Biochemist: What surface does this nanobody cover?

Structural biologist: A mostly helical face of a DMP19 family protein from Flavobacteriales, with aromatic, polar and charged side chains. The structures and binding effects are all computed, with nothing measured.

Biochemist: Here is the target: MTIELVHELFTAIAEANTNPFRILDGQNILKGNPVAKNIFVSVNGDGLIKNGGFDTYLYEIKSGKITNTHVKQAFEEIGFTSGLEILNKARRSANLNALDMAYYQLDEEFEQLLTDYLQQHWDTPEFIAYCDSISFKRDQ

And the starting nanobody: QVQLQESGGGLVQAGGSLRLSCAVSGIKPSRGNMYWYRQAPGKQRELVAIIKFPGFTEYADSAKGRFTISRDNTKNTVYLQMDNLKPEDTAVYYCNAVYKKRDYWGQGTQVTVSS

Predicted starting complex, target first:
């Protein structure tokens, strides 16, 4: 299981749900297969933080259907407690740059947790059925 | 090592079209904010278009309705489709990535629009 495969899955989930950011159909992602939801929401949240820091994350998450609560829940489900602790501090901190720098050190942990989480669910019937429903090829 | 390499510039007549490409390595472009800037001779570098993670786009007023930024995640490439080109679009076009609050720039590609 590789992080590249996780990003391929993320892309397939996004494409199947159209307009993956401004008008994400939160009903399709947030109410669908829970593994796909946790992957999609975790990659989204991490990407927003890693691109522009918590300032950007907090601004962007207010305008989308994926909320800060969704990201916290997804981080909890994949076991990303280090990232979750920093995320919780960012909501009440005046020093977001220090939290950005701390979060930027977590790449390997986040990627390992994502790949482990996907591996744990890879062969479950519900996940296989979901992959088929979005035409995602699991063995290529 | 993050590297950006632009291509697709050239000479085109007014009213024509060009597609610029930015090949990205060292980060996944689907995970970064990607920008196109341009700089005409004697002018400051100006923003043209943004594609923000995970797909949100924004455009300068001068580009709205004529230019489209897009991303192909399977090729790790960002594009700028430029339609209805005007002589005032003549500039060096730069691809820019922002990741972990660091800026990464390509070398630029020349676009020349003749009247």
């Amino acid at each position: 299981m590789t992080i590249e495969l996780v990003h391929e899955l993320f892309t397939a989930i996004a494409e199947a749900n159209t307009n993956p950011f401004r008008i994400l159909d939160g009903q399709n992602i947030l109410k669908g297969n829970p593994v796909a939801k946790n992957i999609f929401v975790s990659v989204n949240g991490d990407g927003l933080i890693k691109n522009g820091g918590f300032d950007t994350y907090l601004y962007e998450i207010k305008s989308g259907k994926i909320t800060n609560t969704h990201v916290k829940q997804a981080f909890e489900e994949i076991g990303f407690t280090s990232g979750l602790e920093i995320l919780n501090k960012a909501r009440r901190s005046a020093n977001l740059n220090a939290l950005d720098m701390a979060y930027y050190q977590l790449d390997e942990e986040f990627e390992q947790l994502l790949t482990d989480y996907l591996q744990q669910h890879w062969d479950t019937p519900e996940f296989i059925a979901y992959c088929d429903s979005i035409s995602f090829k699991r063995d290529q | 090592q993050v590297q950006l390499q632009e291509s697709g510039g050239g000479l085109v007549q007014a009213g024509g079209s060009l597609r610029l490409s930015c090949a990205v390595s060292g980060i996944k472009p689907s995970r970064g904010n990607m920008y196109w800037y341009r700089q005409a001779p004697g002018k400051q570098r100006e923003l043209v278009a943004i594609i923000k993670f995970p797909g949100f786009t924004e455009y300068a007023d001068s580009a709205k309705g004529r230019f489209t930024i897009s991303r192909d995640n399977t090729k790790n490439t960002v594009y700028l489709q430029m339609d209805n080109l005007k002589p005032e679009d003549t500039a060096v076009y730069y691809c820019n990535a922002v990741y972990k609050k660091r800026d990464y720039w390509g070398q630029g590609t020349q676009v020349t629009v003749s009247s």

Numbering runs sequentially along each chain, without an antibody scheme. Step one is R31L in CDR1. Binder R31 packs against and hydrogen-bonds to target H7, pairs with D46, and lies near the like-charged K50. Will the target be bound less tightly?

Structural biologist: No, about equally tightly by prediction, so the start remains the incumbent. Leucine keeps only the packing on H7. Losing favorable polar contacts may be offset by relieving repulsion from K50.

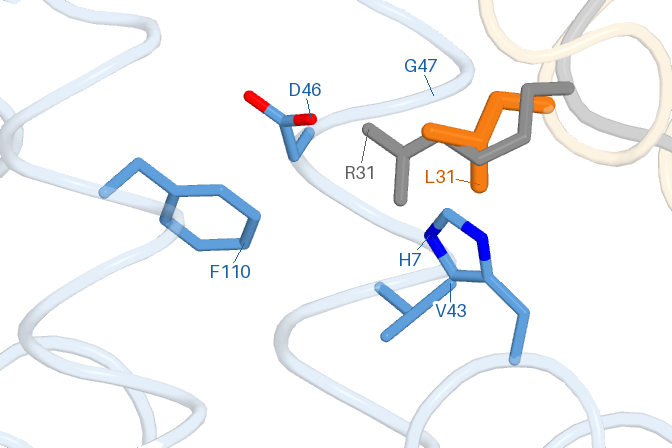
R31L near target H7, V43 and D46, with the old side chain gray, the new one orange and target residues blue. Throughout, dashed lines are the polar contacts of just the one model drawn; a bond that most other predictions lack is treated as absent in the text.

Biochemist: Next is S30Y+Y99W. Binder S30 has no steady contact, and Y99 in CDR3 rests against target K50. How does this stack up against the incumbent?

Structural biologist: Ahead of it in predicted binding, so both swaps carry forward. Y30 reaches target H7, W99 stays on K50, and binder N33 gains a backbone hydrogen bond with N51. Larger rings may cover more surface, but neither swap can be credited alone.

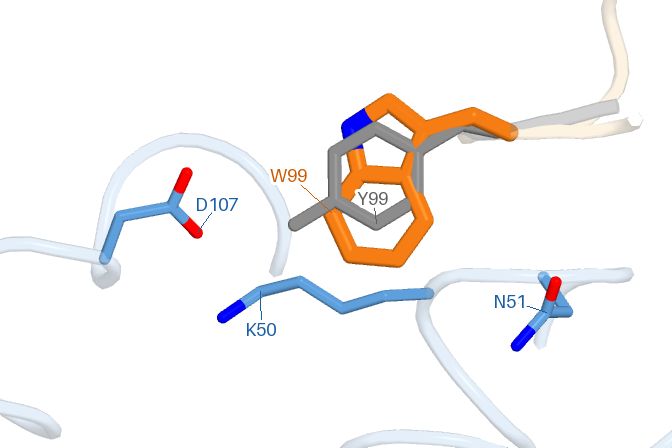
Y99W with target K50, N51 and D107.

Biochemist: Take K28P+Y30H in CDR1. K28 has no steady contact, while Y30 lies on target H7. Would this variant be preferred?

Structural biologist: No; neither is predicted to bind better, and the incumbent stays. The pose shifts, with P28 grazing H7 and H30 settling on target F10. Binder K52 gains a salt bridge to E60 while P54 leaves F10, so gains and losses may cancel.

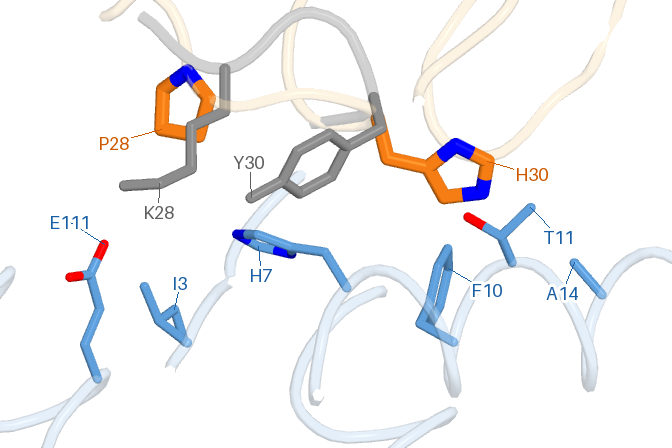
K28P+Y30H with target H7, F10 and T11.

Biochemist: Now K100H+K101I in CDR3. Both lysines pack on target Y104. Binder K100 makes a backbone hydrogen bond with K50 and a salt bridge with D107; K101 bonds to N51 and N97 and pairs with D100. Is the target bound less tightly?

Structural biologist: Yes, far less tightly in the prediction, and the pair is dropped. No reliable pose emerges, so new contacts can't be described. Removing both positive charges from an acidic patch is a plausible cause, though their shares are unknown.

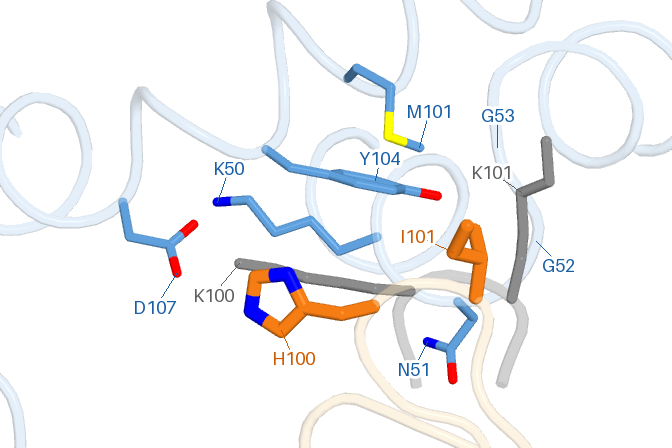
K100H+K101I laid onto the earlier design's pose, with target K50, Y104 and D107.

Biochemist: In CDR2, P54N replaces a proline that sits against target F10. Where does it stand against the incumbent?

Structural biologist: Ahead on computed binding, and it is kept. N54 retains the F10 contact and hydrogen-bonds to target N44, while binder F53 trades V43 for L48. The amide may suit this polar edge, or removing proline may let the loop settle.

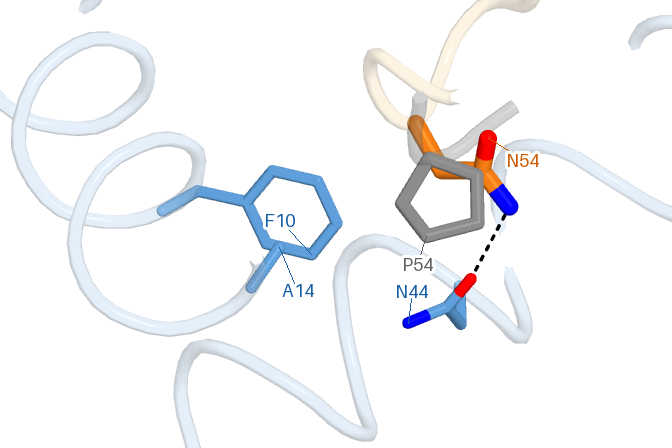
P54N with target F10, A14 and N44.

Biochemist: G32L changes a CDR1 glycine that only brushes target N51. Would it be preferred for engaging the target?

Structural biologist: Yes, it is predicted to bind far better and becomes the incumbent. L32 itself still hardly meets N51, but binder N33 and W99 now pack there, and F53 packs on F10. CDR1 loses its contacts with target E4. I infer that leucine helps position the neighboring loops.

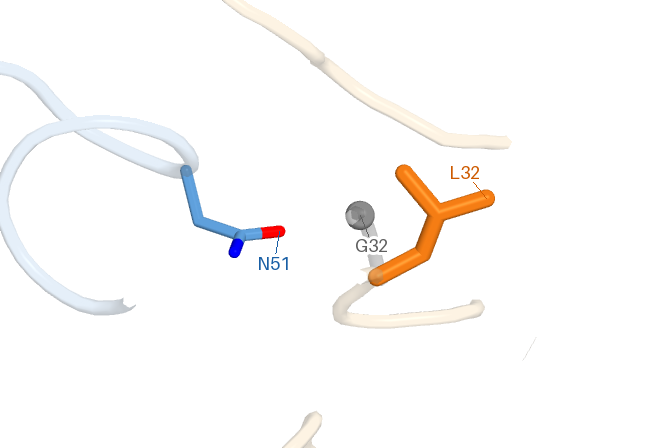
G32L beside target N51.

Biochemist: Then F53R in CDR2. The phenylalanine nestles among target F10, N44, G47 and L48. Does binding weaken?

Structural biologist: Yes, the predicted loss is large, so F53 stays. Arginine hydrogen-bonds to the V43 backbone but packs only on G47, and binder R31 and N33 lose their bonds to N51. A flexible, charged chain probably fills this largely nonpolar hollow poorly.

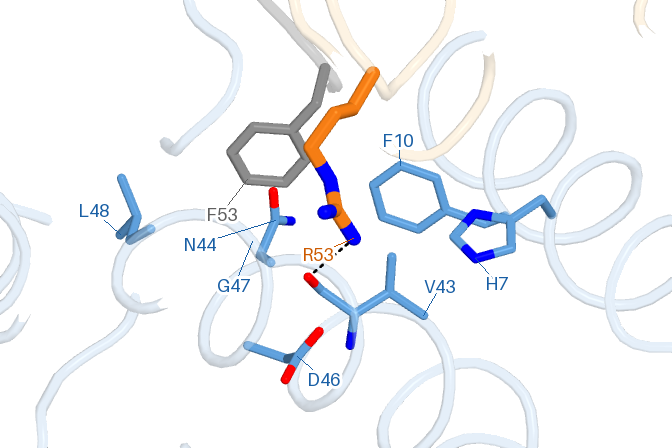
F53R with target F10, V43, N44, G47 and L48.

Biochemist: Consider K100R. The lysine hydrogen-bonds to the backbones of target K50 and Y104, packs on both, and pairs with D107. How does it compare?

Structural biologist: It falls behind in predicted binding and isn't kept. Arginine preserves the bonds and salt bridge but loses the packing on K50, and binder W99 comes off N51. Charge alone seems insufficient; the broader guanidinium may fit less well.

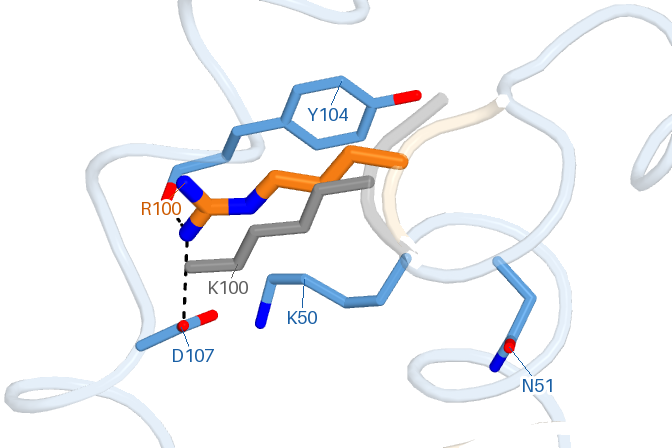
K100R with target K50, Y104 and D107.

Biochemist: Y30H now comes by itself, replacing the tyrosine on target H7. Would it be preferred over the incumbent?

Structural biologist: Yes, it is expected to bind better and carries forward. H30 stays on H7, and binder R31 now packs there too, despite nearing K50. The smaller ring may leave room for R31. Its earlier tie came with K28P and a different background, so the results needn't match.

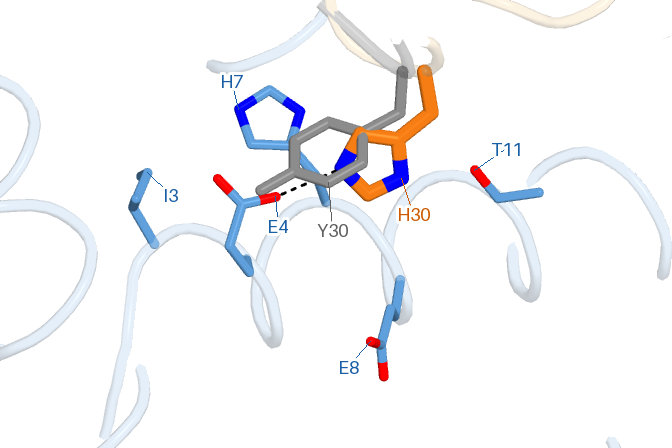
Y30H with target E4, H7 and T11.

Biochemist: Next, F56L+K100V. F56 in CDR2 has no steady contact; K100 packs on target K50 and Y104, bonds to the K50 backbone and pairs with D107. Will the target be held less tightly?

Structural biologist: Yes, much less by prediction, so neither swap stays. L56 reaches target P20. V100 keeps the backbone bond and Y104 contact but loses the K50 packing and the salt bridge, and binder R31 takes up D107 instead. Losing lysine's reach and charge probably hurts, though F56L may contribute.

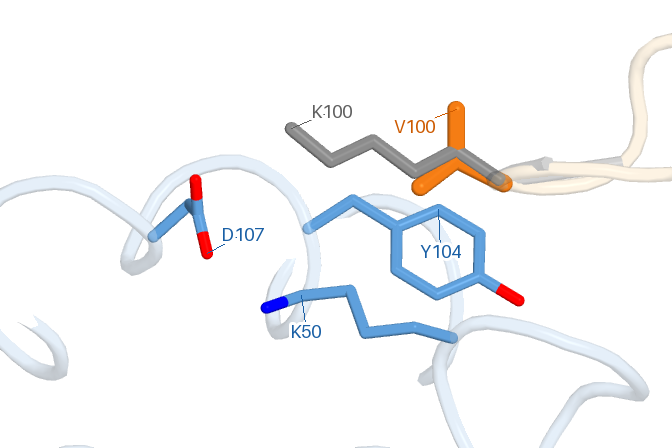
K100V with target K50, Y104 and D107.

Biochemist: K52G removes a CDR2 side chain that just grazes target E60. How does it stack up?

Structural biologist: Far behind in computed binding, so K52 remains. Glycine makes no steady contact, binder N54 picks up target I23, and R31 loses its hydrogen bond to H7. Those changes hardly explain so large a drop. Glycine may loosen the loop carrying F53, or the charge near E60 may matter.

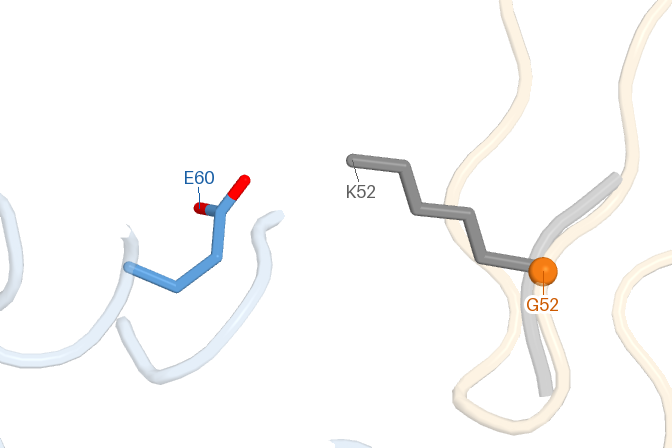
K52G near target E60.

Biochemist: With L32N, the leucine being replaced makes only glancing contact with target N51. Would this variant be preferred?

Structural biologist: No, the incumbent is predicted to bind far better. N32 likewise skims N51, but binder F53 leaves F10 and W99 leaves N51, two contacts that arrived with leucine. Since glycine and asparagine both trail, nonpolar bulk here probably supports the loops.

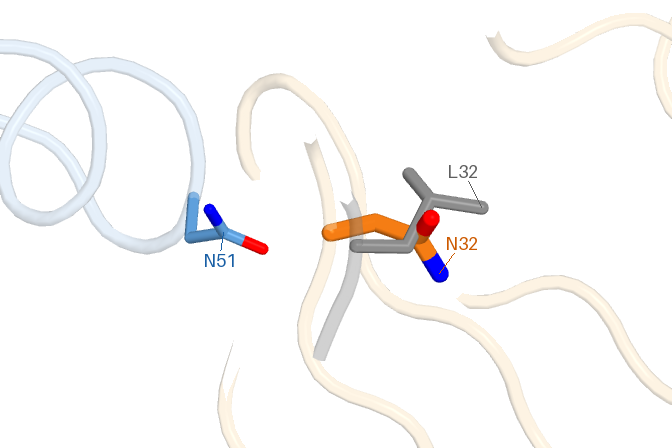
L32N beside target N51.

Biochemist: N33Q lengthens a CDR1 residue that packs on target N51 and shares a backbone hydrogen bond with it. Is the target bound less tightly?

Structural biologist: Yes, far less in the model, and N33 is retained. Glutamine keeps the bond but loses the packing, while binder F53 slips off F10 and K100 stops packing on K50. One extra methylene seems too much for this spot.

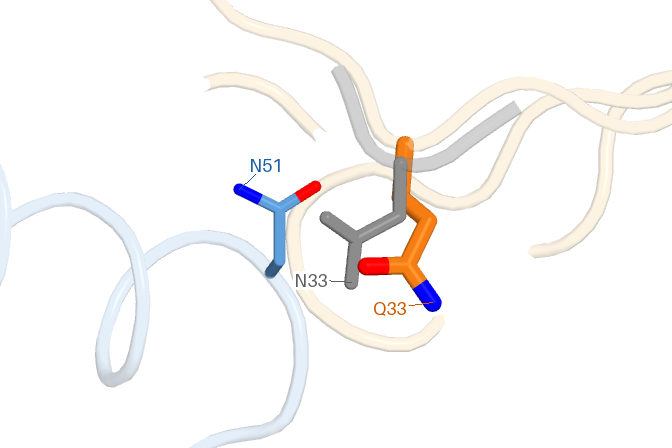
N33Q beside target N51.

Biochemist: In CDR3, W99R replaces the ring lying across target K50 and N51. How does it fare against the incumbent?

Structural biologist: It is predicted to trail by a wide margin and is discarded. R99 still packs on K50 and gains a salt bridge to D107, but it loses N51 and puts a positive charge beside K50. Binder R31 also leaves H7. A neutral ring appears to suit this site better.

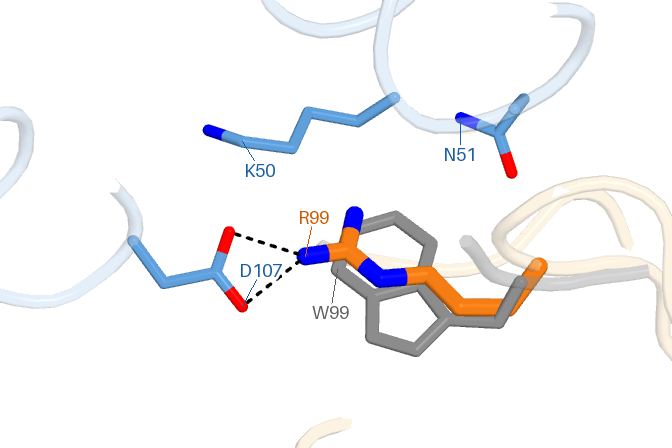
W99R with target K50, N51 and D107.

Biochemist: Take R31D+F56M. R31 packs against and hydrogen-bonds to target H7, has a backbone bond with N51, and pairs with E111 while lying near K50. F56 has no steady contact. Would this be preferred?

Structural biologist: No, predicted binding strongly favors the incumbent. D31 keeps the N51 bond but gives up H7 and faces the like-charged E111; M56 finds no steady partner. Leucine was tolerated at 31 in the starting design, so repulsion may matter more than losing arginine, but F56M's effect isn't isolated.

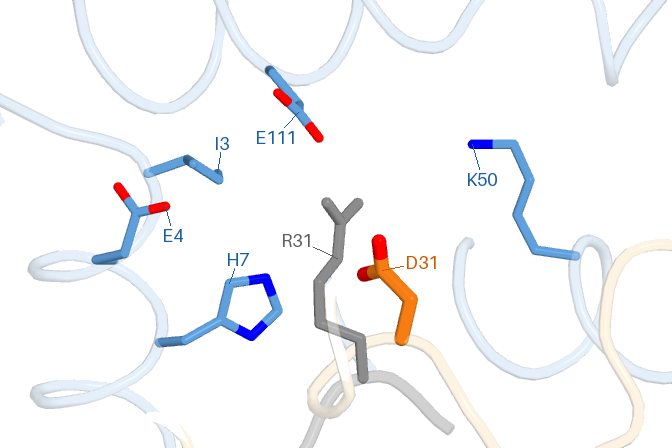
R31D with target H7, K50 and E111.

Biochemist: Which design is best overall?

Structural biologist: The one from step nine, carrying S30H+G32L+P54N+Y99W relative to the start. It is predicted to bind far better than the start, with a confidently modelled interface.

Its sequence is: QVQLQESGGGLVQAGGSLRLSCAVSGIKPHRLNMYWYRQAPGKQRELVAIIKFNGFTEYADSAKGRFTISRDNTKNTVYLQMDNLKPEDTAVYYCNAVWKKRDYWGQGTQVTVSS

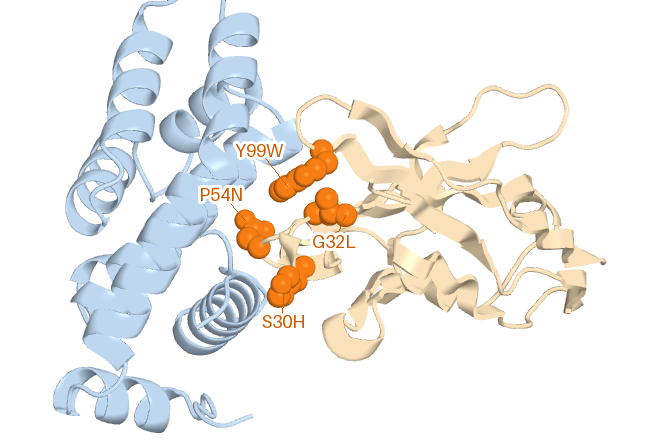
The final complex, with the target pale blue, the binder pale orange and side chains that differ from the start as orange spheres.

Biochemist: So what does this target want from a binder?

Structural biologist: The predictions favor an aromatic ring at binder 53, against target F10, N44, G47 and L48. Beside it, asparagine beats proline at 54, although its bond to N44 doesn't persist in the final model. Target K50 and N51 are well served by tryptophan at 99 and the short asparagine at 33, and H7 by histidine at 30 alongside R31. The patch of target D100, Y104 and D107 suits lysines at binder 100 and 101, which offer both packing and charge, though 101 is never changed alone. Leucine at 32 and lysine at 52 matter despite scant direct contact.

The predictions argue against arginine at 53, 99 or 100, glutamine at 33, glycine or asparagine at 32, and glycine at 52. From paired swaps, and so less certainly, they also discourage an acid at 31 and removing the positive charges at 100 and 101.